A binder for this site on a GreA/GreB family elongation factor from Aeromonas faces a mixed chemical surface: a set of beta strands on which nonpolar side chains lie close to charged and hydrogen-bonding ones. Covering the nonpolar groups can pay, but any polar group that loses its water needs a new partner. The starting design, a 69-residue minibinder, meets this surface with two helices.

Target sequence: MPEIYLTKNGLLKLQRELKKLQDEIRECNREIGKTVSLDNDLRENPEFLALRTKVEYELPAKISLLSGILNNHVLVETTDHILSNECEFIGVGNAVFLEDDAGNERLVHILGFGESNPERAIASFDTPLAKALLDREIGDAVILPYQGKSVTYEVVAISRSPYLQ

Starting binder sequence: SSGNNKPLIEHIMISLMNIESALAERLKAIAEGVEGEEGEEIEERSIKTVSSNMKTVIMLLDRLERKNQ

Folding the sequences together gives this model.
């Protein structure tokens, strides 16, 4: 079973999302109860049936997924790769400096589940971009997508990402 | 000029921040009285982090200088 990585910040974000979903189930159940109390004929109303589907299937499915990840994950900040400050090969938690043959520069942070953020150059470990970089060493050539094209980069530097605590 | 050096400068800053954090961790361990094997592990990790990130800073600064010539 492949390991699911979370950073400390990613863990907090996931915990908040789980609580939000649990609160949403309670809110939807309260709304269902009020509707049934007022008018039984409305139980066949499409909006009411949508609330039931959300409470019975959609929200529990999301809660089960997030709970599973929270109960079975690897915390990036506690991995040997990060604790030893490994900078000879790329792992989860690294900031990677890349350069193509024209001298164009790119910085990528490889972080945990659900943490991708293109605006901050963050890729989750399970994305194609991150998978192309993981386990590569300084001096390696990698082919990555950039603005709809495939570009060849050299791995120039590897550091601990500042997004880790 | 090479135009956009933002990612290069950003990575230099990242490496410098890692050096600062490693030194702060060591100072915190001293202030909290962390001793024995745990204290030795923190010190070894700090030295390794400073050494590797300083090498990265020097290499990236050299690369930056060459690009600006």

All structures and binding outcomes here are computer predictions, and none has been measured. Each trial edits the binder and is compared with the baseline, the best design up to that point.

Trial 1. The edit is P7->S, in the binder's first helix, where the proline rests against the target's E105 and R106. How is the variant predicted to bind compared with the baseline?

Result: It is predicted to bind about as the baseline does, and the edit is not kept. S7 lies against the target's F97 and E105 and makes a backbone hydrogen bond to E105. The proline ring appears to be dispensable.

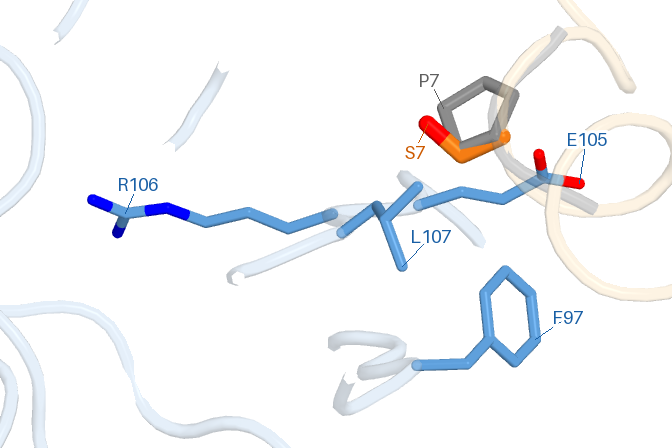
P7->S beside the target's F97, E105, R106 and L107, with the old side chain in gray, the new one in orange and target residues in blue. Dashes in these pictures mark polar contacts in a single prediction; the text follows the consensus of the predictions, so the two can differ.

Trial 2. The edit is L60->K, in the second helix, where the leucine sits against the target's F97 and A157. Does it undermine the baseline's predicted binding?

Result: Yes, severely, and it is dropped. The model finds no reliable bound arrangement. The likely reason is that lysine brings a charge to a nonpolar patch, where shedding water is costly.

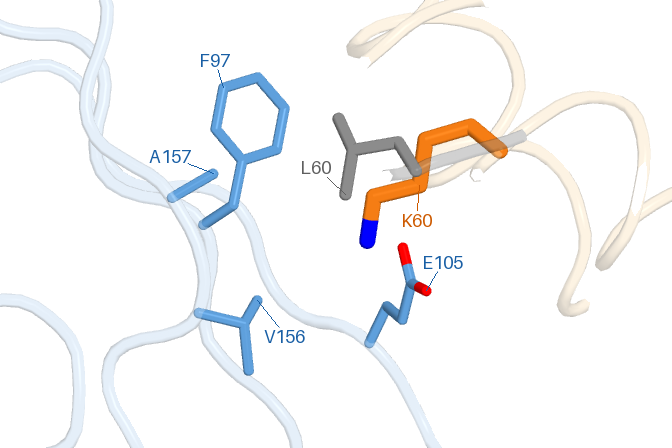
L60->K with the target's F97, E105, V156 and A157.

Trial 3. K48->G and R63->L come together in the second helix. K48 only grazes the target's S84, N85 and E86, while R63 forms a salt bridge with E99 and leans on V156. Is the prediction better, worse or a tie?

Result: Worse, by a wide margin, with no dependable placement of the binder, and neither edit is kept. Leucine cannot pair with the target's E99, and glycine tends to destabilize a helix. Either could be responsible.

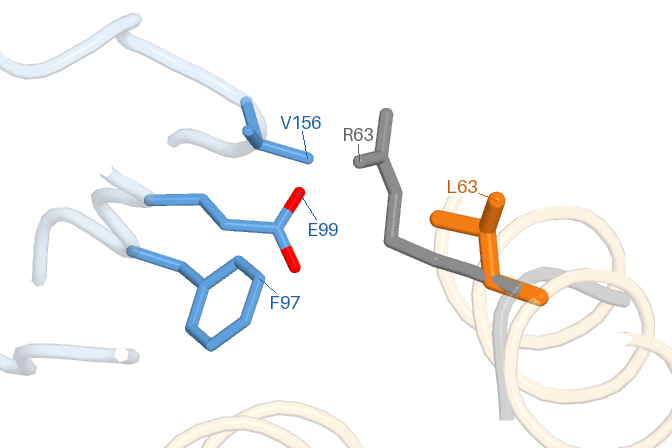
R63->L, with the variant laid onto the earlier design's pose, near the target's F97, E99 and V156.

Trial 4. The edits are N5->H and E20->D. N5, in the loop before the first helix, just brushes the target's E105, and E20, within that helix, has no lasting contact with the target. How does predicted binding compare with the baseline's?

Result: The variant is predicted to bind much more tightly and becomes the baseline, carrying both edits forward. H5 lies against the target's E105 and hydrogen-bonds to it, while D20 stays out of contact. A ring that offers both surface and a hydrogen-bond donor to the glutamate is a plausible explanation, but neither edit is tested alone.

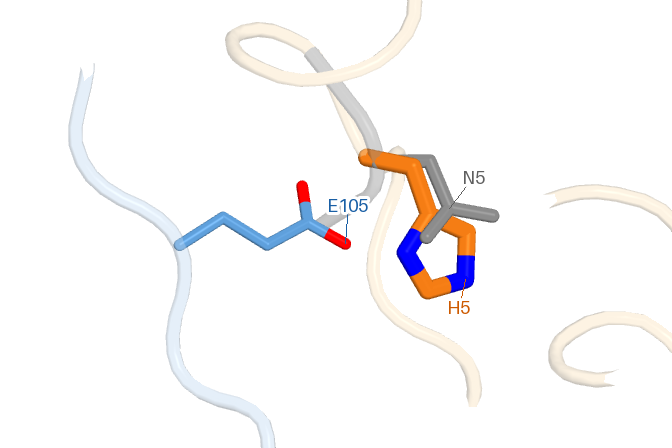
N5->H next to the target's E105.

Trial 5. L8->Q is paired with R45->N. L8, in the first helix, rests on the target's F97 and makes a backbone hydrogen bond to E105. R45, in the second, skims the target's L83. Do these edits undermine the baseline's predicted binding?

Result: Yes, greatly, and both are discarded. Q8 touches the target's F97 and E105 and retains the backbone bond, and N45 skims L83 and S84. Elsewhere, the binder's H5 no longer lies against E105, and its K67 loses a hydrogen bond to the backbone of the target's G103. A polar amide may be a poor cover for F97, though the edit at 45 could contribute.

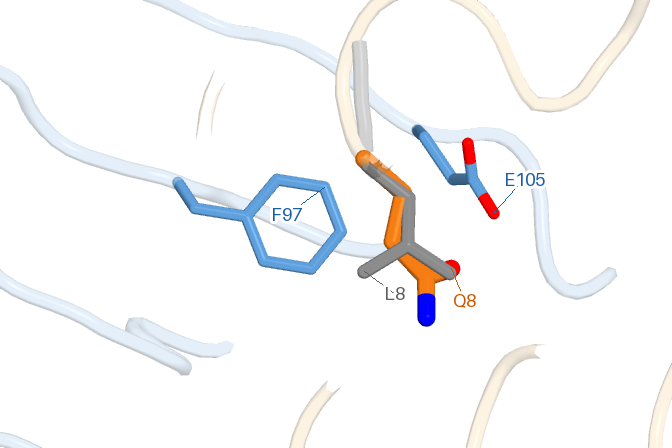
L8->Q with the target's F97 and E105.

Trial 6. P7->A and H11->F both fall in the first helix. In this baseline, P7 touches the target's F97, E105 and R106. H11 nestles among the target's A95, V96, F97, L107, A157 and S159, and hydrogen-bonds to S159. Better, worse or a tie, as predicted?

Result: Much worse, so the baseline stands. The binder shifts: F11 meets the target's A95, F97, L107, H109 and P162, and A7 hardly reaches L107 and A121. The binder's N4 gains hydrogen bonds to the backbone of E105 and L107, and its I14 reaches Y163, but H5 and L8 lose their bonds to E105. The larger rigid ring may not fit where histidine sat, although the alanine's part cannot be separated out.

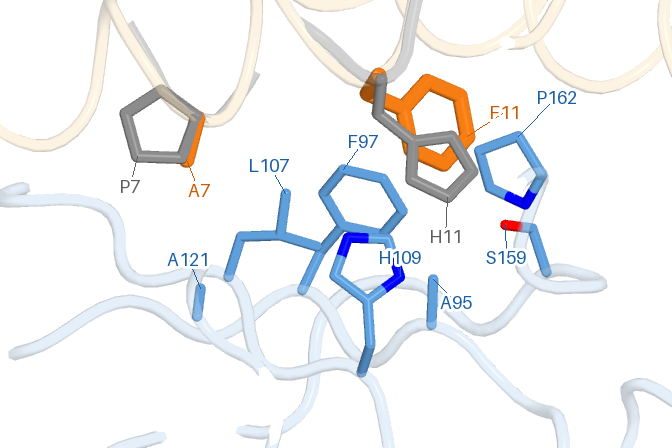
H11->F and P7->A, with the old binder laid onto the new pose, among the target's A95, F97, L107, H109, A121, S159 and P162.

Trial 7. The edits are K6->L and L60->R. K6, in the first helix, makes only glancing contact with the target's E105, and L60 lies against F97 and A157. How is this variant expected to bind relative to the baseline?

Result: It is expected to bind far more weakly, with no convincing complex, and is set aside. The edit at 6 is not isolated, but the outcome echoes L60->K and fits the idea that a positive charge is unwelcome at position 60.

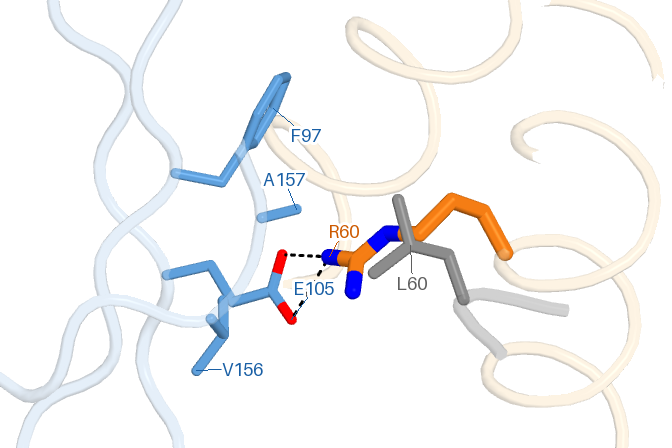
L60->R with the target's F97, E105, V156 and A157.

Trial 8. L8->R is made alone, replacing the leucine that covers the target's F97 and bonds to E105 through its backbone. Does it undermine predicted binding?

Result: Yes, heavily, and it is not kept. R8 touches the target's F97 and E105, keeps the backbone bond and adds salt bridges to E99 and E105, so the contacts alone do not explain the loss. Taken with the glutamine variant, it suggests that nonpolar cover for F97 matters more here than extra polar pairing.

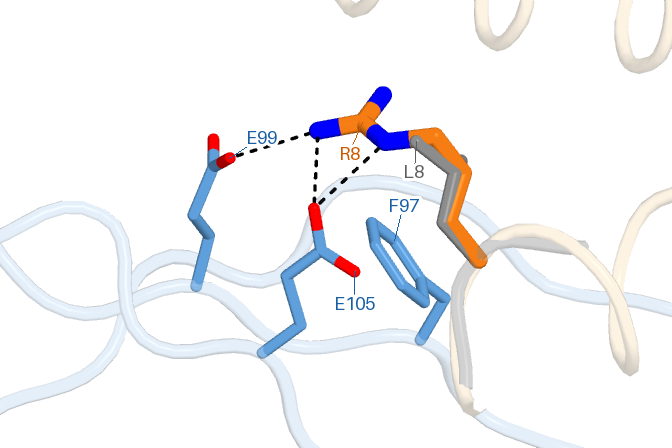
L8->R with the target's F97, E99 and E105.

Trial 9. The edit is H11->M, replacing the histidine that hydrogen-bonds to the target's S159 and sits among A95, V96, F97, L107 and A157. Is the prediction better, worse or a tie?

Result: Better, and M11 joins H5 and D20 in the new baseline. The methionine contacts the target's A95, F97, A157, I158 and S159. The binder's N18 and N53 now hydrogen-bond to S159, while H11's bond is gone and S15's is lost too. A flexible nonpolar chain probably fits this largely nonpolar spot in a way that a rigid ring does not.

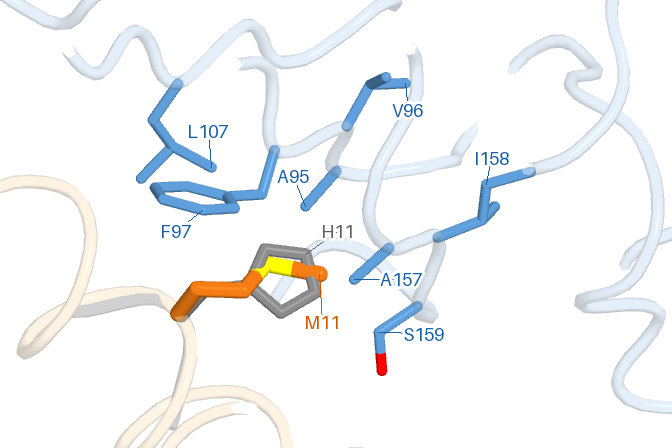
H11->M among the target's A95, V96, F97, L107, A157, I158 and S159.

Trial 10. E43->K reverses a charge in the second helix, at a residue with no persistent target contact. How does predicted binding compare with the baseline's?

Result: It is about the same, and the edit is not adopted. K43 also stays clear of the target, which probably explains why its charge matters so little.

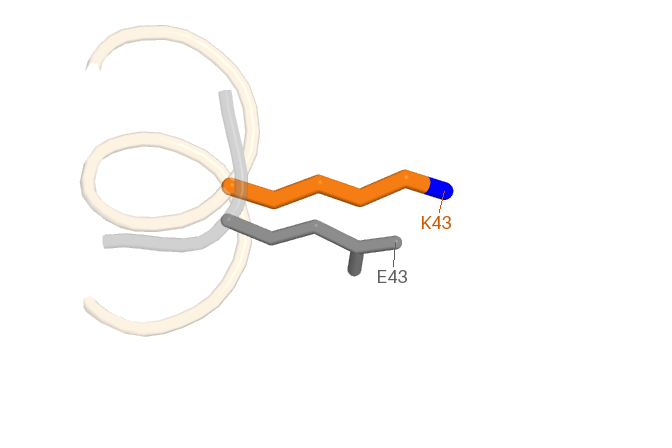
E43->K, with no target residue near enough to be drawn.

Trial 11. L8->R is combined with M11->R. L8 now rests on the target's F97 and E105, with its backbone bond to E105, and M11 lies against A95, F97, A157, I158 and S159. Does the pair undermine the baseline's predicted binding?

Result: Yes, drastically. No trustworthy bound pose emerges, and both edits are dropped. A second charge beside the target's F97 is plausibly costly, but L8->R alone already caused a large predicted loss, so the share of R11 is unknown.

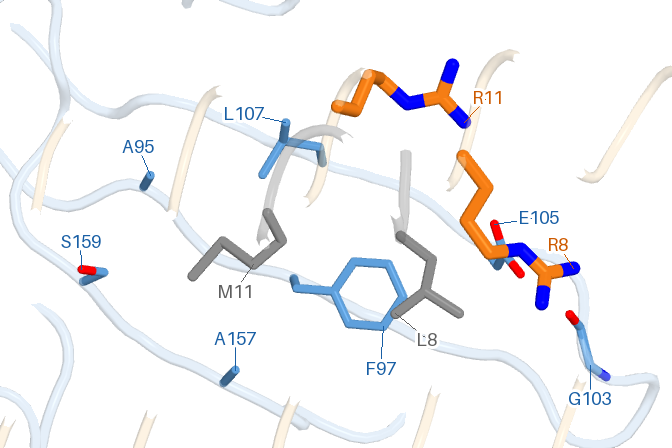
M11->R and L8->R, with the variant laid onto the earlier design's pose, near the target's A95, F97, G103, E105, L107, A157 and S159.

Trial 12. T49->S alters a second-helix threonine that touches and hydrogen-bonds to the target's loop residue N85. Is the prediction better, worse or a tie?

Result: A tie, and T49 stays. S49 still touches the target's N85 but loses the hydrogen bond, while the binder's R45 gains a backbone bond to N85. One may offset the other.

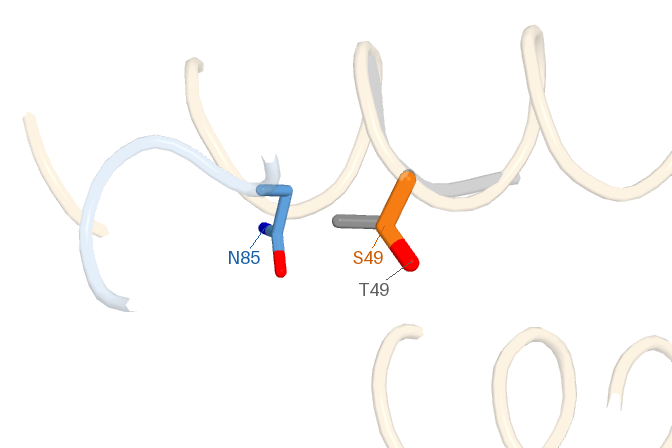
T49->S beside the target's N85.

Trial 13. The edits are K48->A and L60->M. In this baseline, K48 brushes the target's S84 and E86, and L60 rests on F97. How is the variant expected to bind compared with the baseline?

Result: About equally well, and neither edit is carried forward. A48 grazes the target's N85, and M60 keeps the contact with F97. Set against the lysine and arginine variants, this suggests that position 60 needs nonpolar character more than leucine's exact shape. The lysine at 48 also seems expendable.

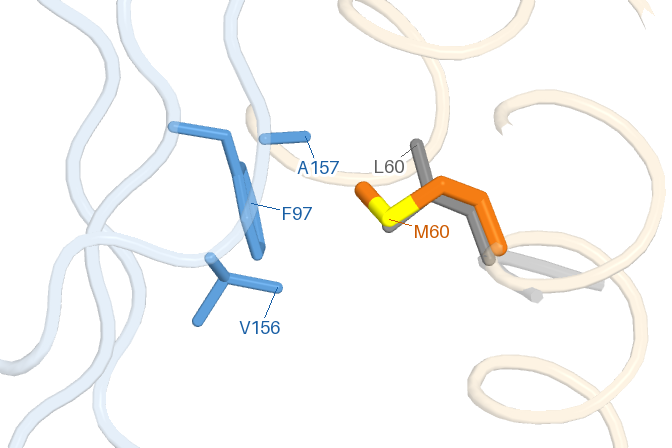
L60->M with the target's F97, V156 and A157.

Trial 14. S15->N changes a first-helix serine that now only just reaches the target's S159. Does it undermine predicted binding?

Result: No, the variant keeps pace, and the baseline is unchanged. N15 hydrogen-bonds to the target's S159, but the binder's N18 and N53 stop doing so. The hydroxyl seems simply to trade partners.

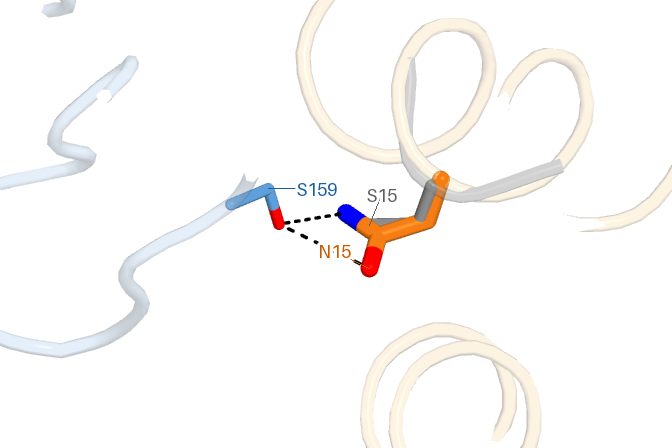
S15->N next to the target's S159.

Trial 15. S15->N is combined with E43->K. S15 is at the fringe of the target's S159, and E43 has no regular partner on the target. Better, worse or a tie, as predicted?

Result: A tie, and neither is kept. N15 again takes over the bonding to the target's S159 from the binder's N18 and N53, and K43 remains out of contact. The edits appear as neutral together as apart.

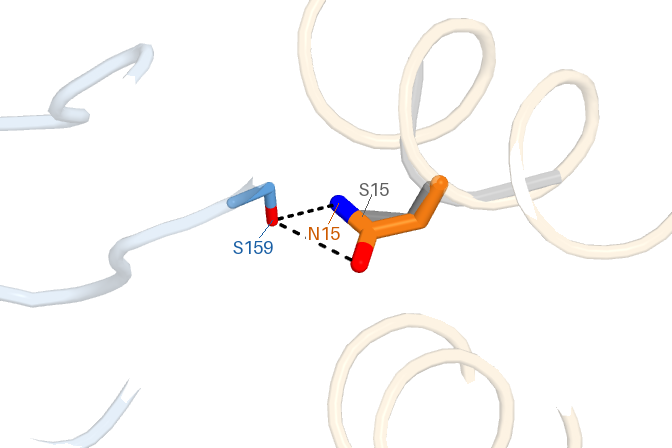
S15->N, made here along with E43->K, beside the target's S159.

Trial 16. V57->A shrinks a second-helix residue that makes no sustained contact with the target. How does predicted binding compare with the baseline's?

Result: It is much the same, so V57 stays. A57 does not engage the target either. The binder's L60 gains contact with the target's A157, and its R63 lies closer against E99, apparently adjustments too small to matter.

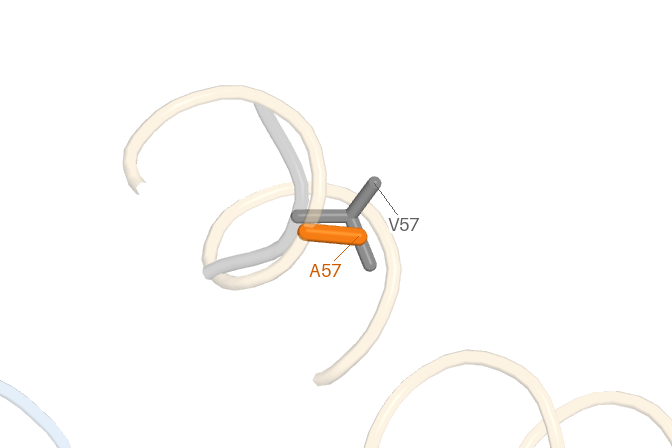
V57->A, with no target residue close enough to be shown.

The best design overall is the one from trial 9, which carries N5->H, E20->D and H11->M. It is predicted to bind far better than the starting design, and its interface is modelled with confidence.

Final binder sequence: SSGNHKPLIEMIMISLMNIDSALAERLKAIAEGVEGEEGEEIEERSIKTVSSNMKTVIMLLDRLERKNQ

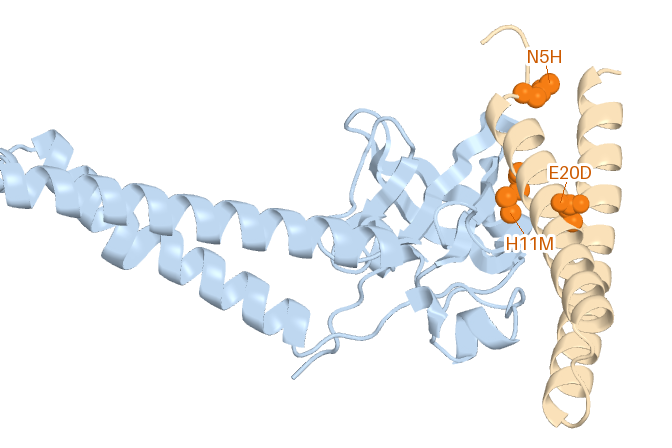
The whole final complex, with the target in pale blue, the binder in pale orange and the side chains that differ from the start as orange spheres.

The predictions favor a binder that covers the target's F97 and its neighbors with nonpolar side chains: leucine at binder position 8, flexible methionine at 11, and leucine or methionine at 60. Around this center, the favored design meets the target's acids with H5 at E105, R63 at E99 and K67 at both. Its N18 and N53 hydrogen-bond to the target's S159, and its T49 to N85. These polar contacts are less well established: H5 and R63 are changed only alongside other edits, K67 is never varied, and the bonds to S159 and N85 can be exchanged with little predicted effect.

The predictions argue against positive charge at binder positions 8 and 60, even where it forms salt bridges. More tentatively, since they appear only in paired edits, they disfavor glutamine at 8, phenylalanine or arginine at 11, and leucine at 63. The single edits at 7, 15, 43, 49 and 57 offer no predicted gain. Above all, the predictions favor keeping the cover over F97 nonpolar and the charges at its rim.